Interviewer: The target is a Mut7-C RNAse domain-containing protein from Chloroflexota, possibly just one domain of it: MTEDRNSGTPPLLLDAMLGRLATWLRLMGYDAAYLADTDDIEVVRLARAEARVLLTRDRGLAARRGVRAILIASQSLEEQLAQVIREIGPPPEPITPRCSVCNTPLEPLPREAARERVPPYVWRTQQTFTYCPGCHRVYWPGTHWAAIQRQLREIGNPSSKS

The starting design is an 86-residue minibinder: QSSFGSRLFSSGNRRGRRLLLRILLRMFEVMMMMMFFSSADDDDDDDDDDEEDQEAGYKSFFMRIAKKLAGDDSPIIKYLERLIAQ

Predicted complex (target, then binder):
Amino acid sequence: MTEDRNSGTPPLLLDAMLGRLATWLRLMGYDAAYLADTDDIEVVRLARAEARVLLTRDRGLAARRGVRAILIASQSLEEQLAQVIREIGPPPEPITPRCSVCNTPLEPLPREAARERVPPYVWRTQQTFTYCPGCHRVYWPGTHWAAIQRQLREIGNPSSKS
Amino acid sequence: QSSFGSRLFSSGNRRGRRLLLRILLRMFEVMMMMMFFSSADDDDDDDDDDEEDQEAGYKSFFMRIAKKLAGDDSPIIKYLERLIAQ
Repeated sequence: MTEDRNSGTPPLLLDAMLGRLATWLRLMGYDAAYLADTDDIEVVRLARAEARVLLTRDRGLAARRGVRAILIASQSLEEQLAQVIREIGPPPEPITPRCSVCNTPLEPLPREAARERVPPYVWRTQQTFTYCPGCHRVYWPGTHWAAIQRQLREIGNPSSKS
Repeated sequence: QSSFGSRLFSSGNRRGRRLLLRILLRMFEVMMMMMFFSSADDDDDDDDDDEEDQEAGYKSFFMRIAKKLAGDDSPIIKYLERLIAQ
């Protein structure tokens, strides 16, 4: 049975100890559900029902049968992020950031529609906006975004066909 | 199912390094993203240049992740250090 055809990066479920990790994974484009106040039985049930990979620091929870789990070894956020990328892989491309609060994929927001939804100085200086349809938060790139995009085009992937 | 990171680090010298570099550049791109809601609730209104300090913090954080994934002595790290210094 070959089922990797439909799976890119799997959806994730994070338990209460990993709220900061969930925030960053969502921004990076992972589907990352987060359960703040849910007991272990319900966490496992939801992971099974939605076919999510469970991320936890609890050894007992990680050892439950019938659930794919990753034991998050460190309490350091950067080590946690590195571990996720190492064991699960990068977010799917194209990267579509998700709302850090709602886990909903962000949608494009035309610049004119953002005018009254962001501070005036942001609207004057930014051309690209996205928003969360669930909570209405508006997002925009940092001040160095264009320079980073240029560097990515020039350096990141020169094709040498072989 | 195999671990993506395990395959990335143990196989293909050239192919694996190129893929890792793409992943790391995408992470850097994401880390430079700003969010409206996190700045809207802070009422401490000192006149400050938070952009410069915030950017340095994100660059340092990114480089720590990159070193954990690529190794401190990887040519990828030297390349990223030059990129970030620009």

Where do they meet?

Designer: The binder's second and third helices cover a largely hydrophobic site that includes target Trp24, Met28, Leu81, Ile85, Trp145 and Leu152, with glutamates at its edge. All structures and binding effects here are computed, not measured.

Interviewer: What does E29R do in the second helix?

Designer: Computed binding stays about level. Arginine lies against target Trp145 and Leu152 as glutamate does, but loses the hydrogen bond to Gln149. Neither that bond nor the charge seems decisive.

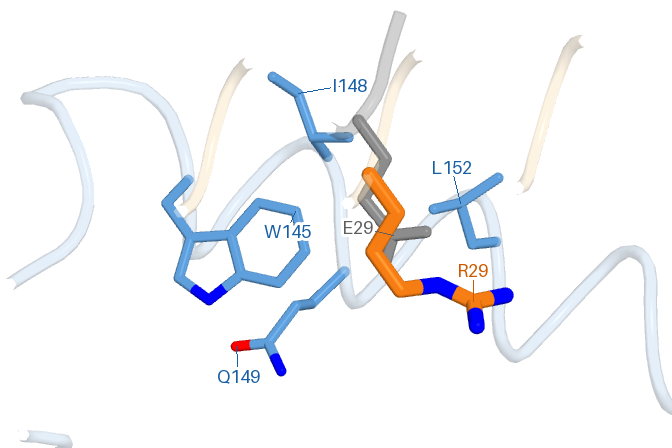
E29R beside target Trp145, Gln149 and Leu152, with the old side chain gray, the new one orange and target residues blue. Throughout, dashed lines are the polar contacts of just the one model drawn; the text counts only contacts that most of the models share.

Interviewer: And E51A, in the third helix?

Designer: It ranks about the same. Glutamate only grazes target Thr143 and alanine makes no lasting contact, so there is probably little to lose.

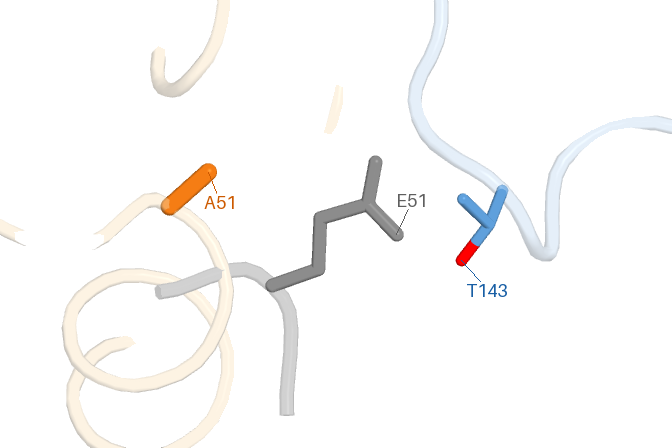
E51A near target Thr143.

Interviewer: What about K68Y, further along that helix?

Designer: Predicted affinity hardly moves. Lysine's salt bridge to target Glu79 gives way to tyrosine packing on Ala82 and hydrogen bonding to Arg86, apparently an even trade.

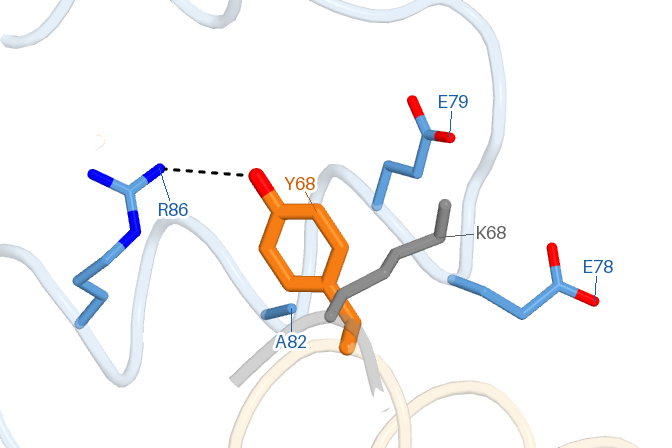
K68Y with target Glu79, Ala82 and Arg86.

Interviewer: How does F36I fare, in the loop after the second helix?

Designer: It ranks much as before. Phenylalanine rests on target Trp140, while isoleucine also reaches Pro141 and Gly142. The aromatic ring looks dispensable.

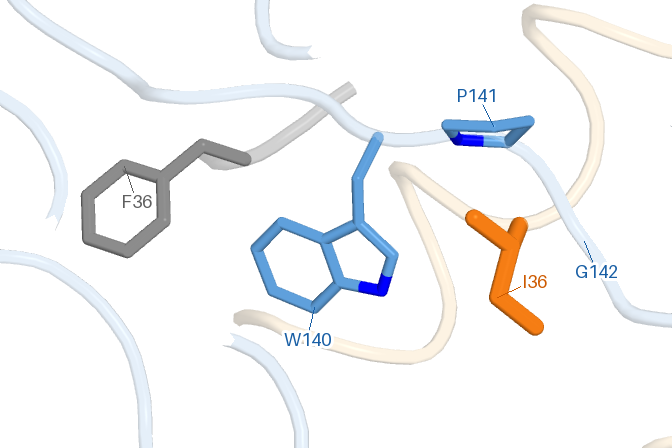
F36I with target Trp140, Pro141 and Gly142, the old binder overlaid on the new pose.

Interviewer: And S3D, near the N-terminus?

Designer: Computed binding is essentially unchanged, although the pose shifts. Serine brushes target Arg86 and aspartate brushes Glu87, suggesting a peripheral position. The starting sequence remains the working design.

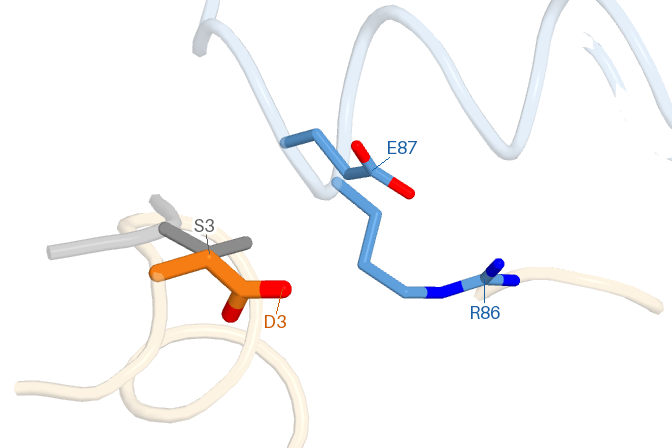
S3D near target Arg86 and Glu87.

Interviewer: What happens with F36S?

Designer: This variant is predicted to bind more tightly and becomes the working design. Serine gives up the packing on target Trp140, only skimming residues 140 to 143. The binder shifts: its Phe28 gains target Trp145, its Val30 gains Trp24, and its Arg26 hydrogen bonds to the backbone of target Leu27. A small polar residue may let the helix settle in a way that phenylalanine and isoleucine do not.

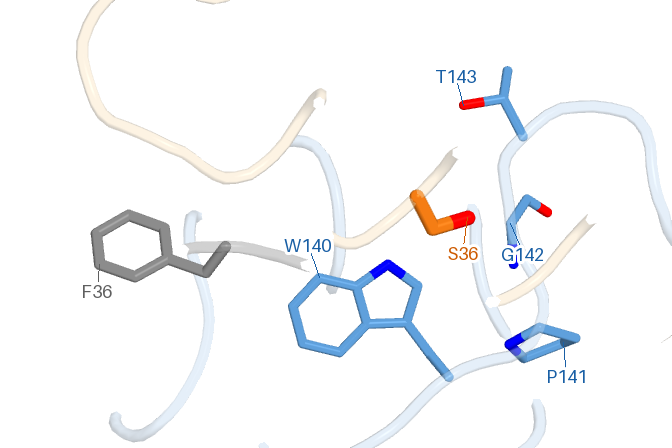
F36S beside target Trp140 to Thr143, the old binder overlaid on the new pose.

Interviewer: What about F9W+M32F+M34H?

Designer: Computed binding goes down. In the first helix, position 9 trades packing on target Arg86 for a faint touch on Ile85. In the second, position 32 moves from Trp145 to His144 and Ile148. Loop residue 34 keeps Trp24 and Leu27 but loses Thr23. Rings may fit less well than flexible methionines, but no single change can be blamed.

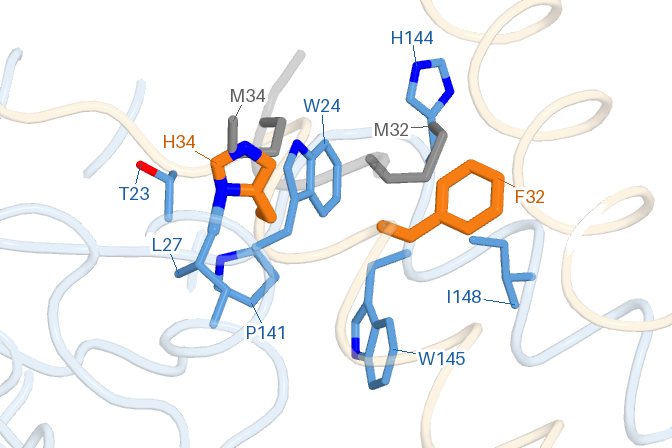
M32F and M34H with target Thr23, Trp24, Leu27, His144, Trp145 and Ile148.

Interviewer: And L25E, in the second helix?

Designer: Predicted affinity increases, and the change is carried forward. Glutamate keeps leucine's contact with target Leu152 and adds Arg153, while binder Phe28 gains Gln149 and Leu152. An acid plausibly suits the neighboring arginine, though the contact is packing rather than a salt bridge.

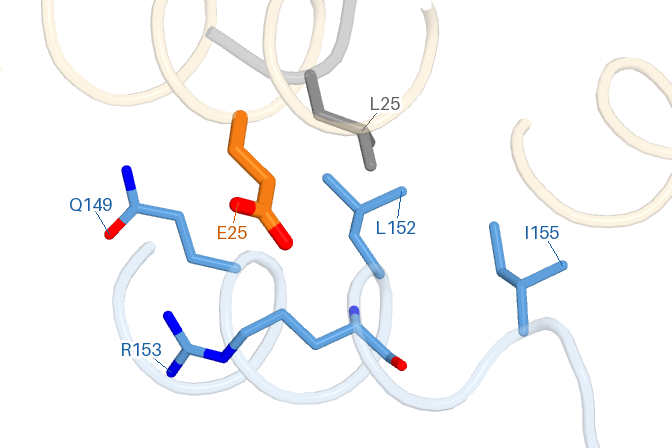
L25E with target Leu152 and Arg153.

Interviewer: How does F61A+R82L+L83F compare?

Designer: It ranks far worse. In the third helix, Phe61 sits against target Trp24, Leu77, Glu78 and Leu81, a patch alanine hardly reaches. In the fourth, position 83 keeps Ile148 but loses Gln151 and Leu152, and position 82 has no steady contact either way. Lost hydrophobic packing is a likely cause, though the changes cannot be separated.

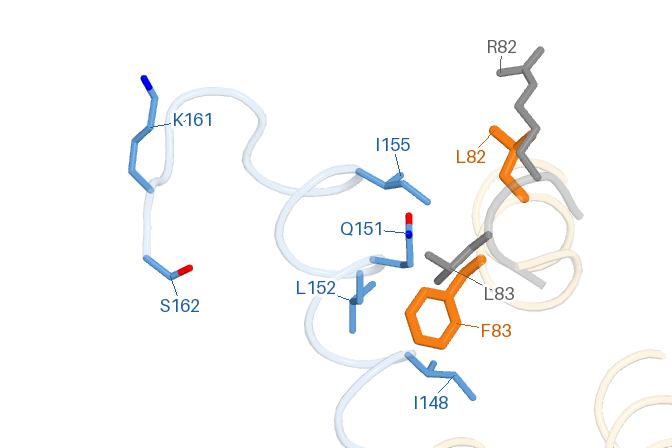
R82L and L83F with target Ile148, Gln151 and Leu152.

Interviewer: What does V30L do?

Designer: It is predicted to bind much more weakly. Valine, in the second helix, nestles against target Trp24, Leu27 and Met28. With leucine the binder has no reliable placement, which suggests too little room for a longer side chain.

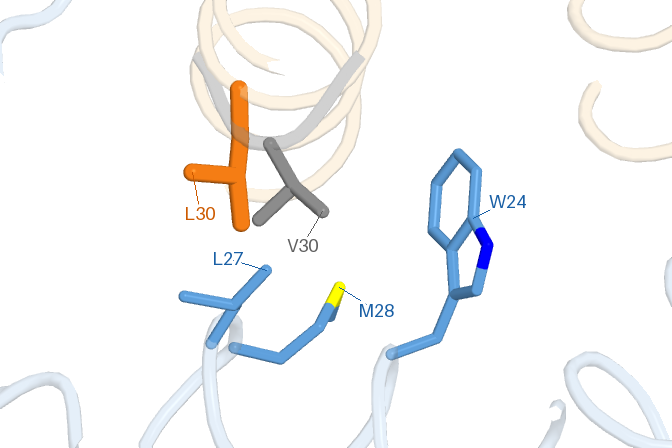
V30L with target Trp24, Leu27 and Met28, the variant overlaid on the earlier pose.

Interviewer: And P75H, in the fourth helix?

Designer: Computed binding drops sharply. Neither residue steadily contacts the target, so local contacts don't explain it. Elsewhere, binder Glu25 loses target Arg153 and binder Leu21 loses Ile155; perhaps proline helps set the binder's shape.

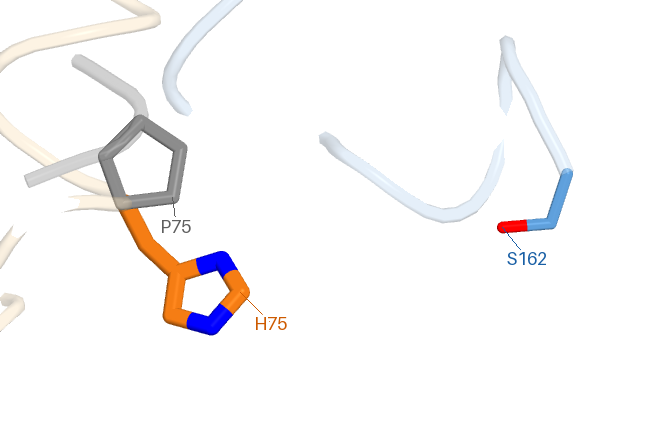
P75H with target Ser162.

Interviewer: What about R26N, in the second helix?

Designer: Predicted affinity decreases greatly. Arginine stretches along target Met28, Ile95 and Pro97 and hydrogen bonds to the Leu27 backbone. Asparagine is probably too short to do both, and the variant's pose is uncertain.

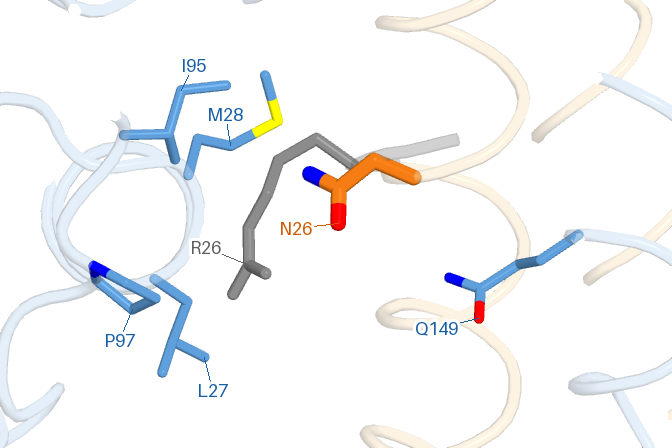
R26N with target Leu27, Met28, Ile95 and Pro97, the variant overlaid on the earlier pose.

Interviewer: And L69R, in the third helix?

Designer: That is predicted to destabilize the complex severely. Leucine covers target Ala82 and Ile85, whereas the arginine variant finds no dependable pose. A positive charge likely suits neither that nonpolar patch nor the adjacent Arg86.

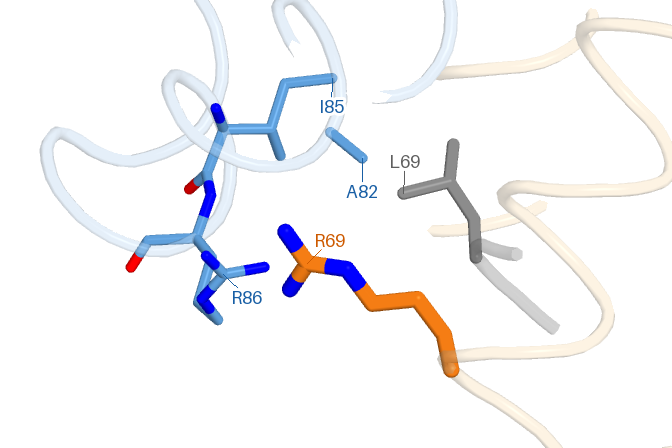
L69R with target Ala82, Ile85 and Arg86.

Interviewer: How about R26F+F61Y+L80V?

Designer: It ranks much worse, with no trustworthy arrangement of the complex. Phenylalanine cannot make Arg26's hydrogen bond, tyrosine adds a hydroxyl where Phe61 meets target Leu77 and Leu81, and valine shortens a fourth-helix residue that just brushes Leu152. Losing Arg26 could be enough, given R26N, but this variant cannot establish that.

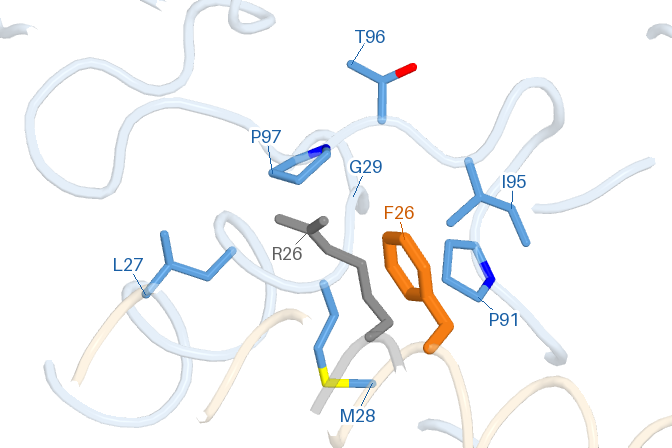
R26F with target Leu27, Met28, Ile95 and Pro97.

Interviewer: What does M34Y do in the loop?

Designer: Computed binding falls steeply. Methionine packs against target Thr23 and Trp24, while tyrosine rests on Leu27 instead. The pose moves, and binder Arg26 loses its hydrogen bond to that leucine's backbone. Together with the variant containing M34H, this suggests a rigid ring fits poorly here.

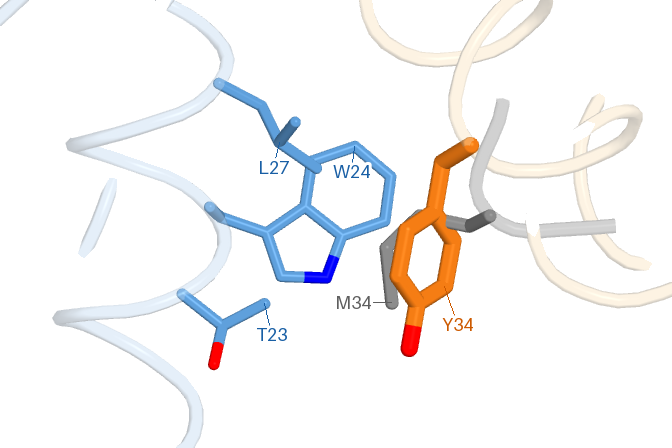
M34Y with target Thr23, Trp24 and Leu27.

Interviewer: And E29A+M33R+F61M?

Designer: The combination is predicted to stabilize the complex and becomes the working design. Alanine gives up glutamate's packing on target Gln149. Position 33, in the same helix, goes from glancing contacts to lying against Trp145, a good partner for arginine's long cationic side chain. Met61 keeps phenylalanine's partners, Trp24, Leu77, Glu78 and Leu81. As the pose shifts, binder Arg26 forms a salt bridge with target Glu93. The credit belongs to the set as a whole.

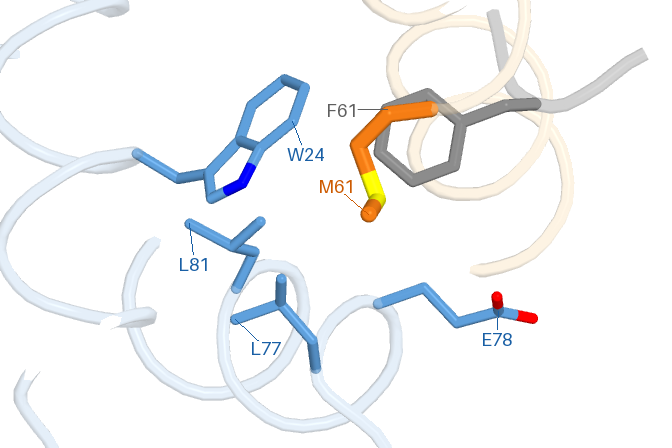
F61M with target Trp24, Leu77, Glu78 and Leu81.

Interviewer: What about S38G, in the loop?

Designer: It is predicted to bind far more weakly. Both residues merely graze target Arg137, so that contact explains little. The binder moves, its Val30 losing target Ile95 and its Met31 losing Met28. Glycine may leave the loop too flexible.

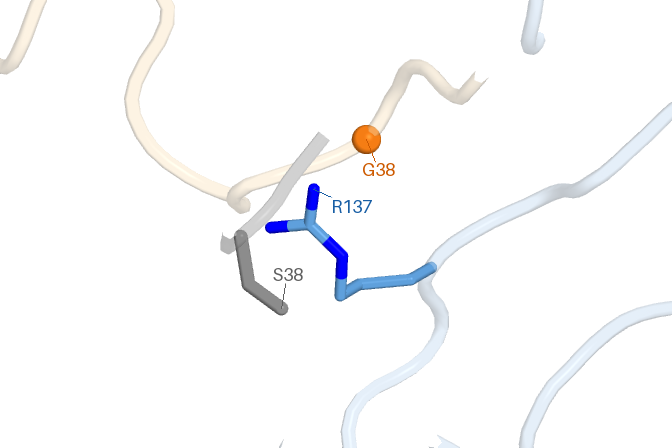
S38G near target Arg137, the old binder overlaid on the new pose.

Interviewer: Which design comes out best overall?

Designer: The one carrying L25E+E29A+M33R+F36S+F61M, which ranks far better than the start and has a confidently predicted interface. Its sequence is: QSSFGSRLFSSGNRRGRRLLLRILERMFAVMMRMMSFSSADDDDDDDDDDEEDQEAGYKSMFMRIAKKLAGDDSPIIKYLERLIAQ

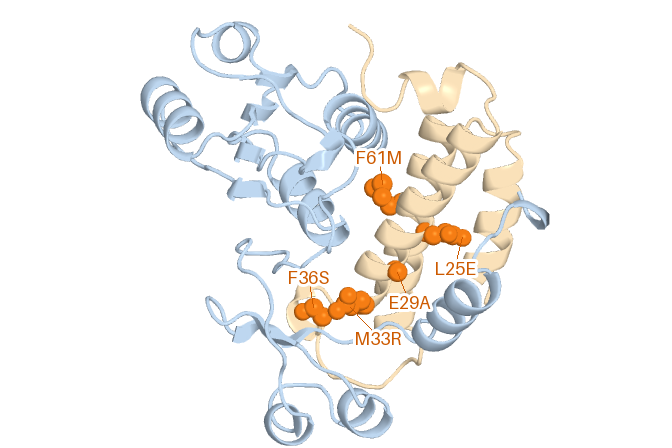
The final complex, with the target pale blue, the binder pale orange and side chains that differ from the start as orange spheres.

Interviewer: So what does this target want from a binder?

Designer: The predictions favor closely fitted hydrophobic side chains at the center: compact Val30 against target Met28, Leu69 on Ala82 and Ile85, flexible Met34 by Leu27, and methionine or phenylalanine at 61 over Trp24, Leu77 and Leu81. Around them, they favor a long arginine at 26 that can reach target Glu93, glutamate at 25 near Leu152 and Arg153, and small, polar serine at 36. Arg33 on target Trp145 is supported only in combination with Ala29 and Met61.

Binder positions 3, 29, 51 and 68 appear tolerant of the changes tried. The predictions argue against extra length at 30, a short residue at 26, positive charge at 69 and rings at 34. They also favor keeping Ser38 and Pro75, which seem to matter despite making little or no contact with the target.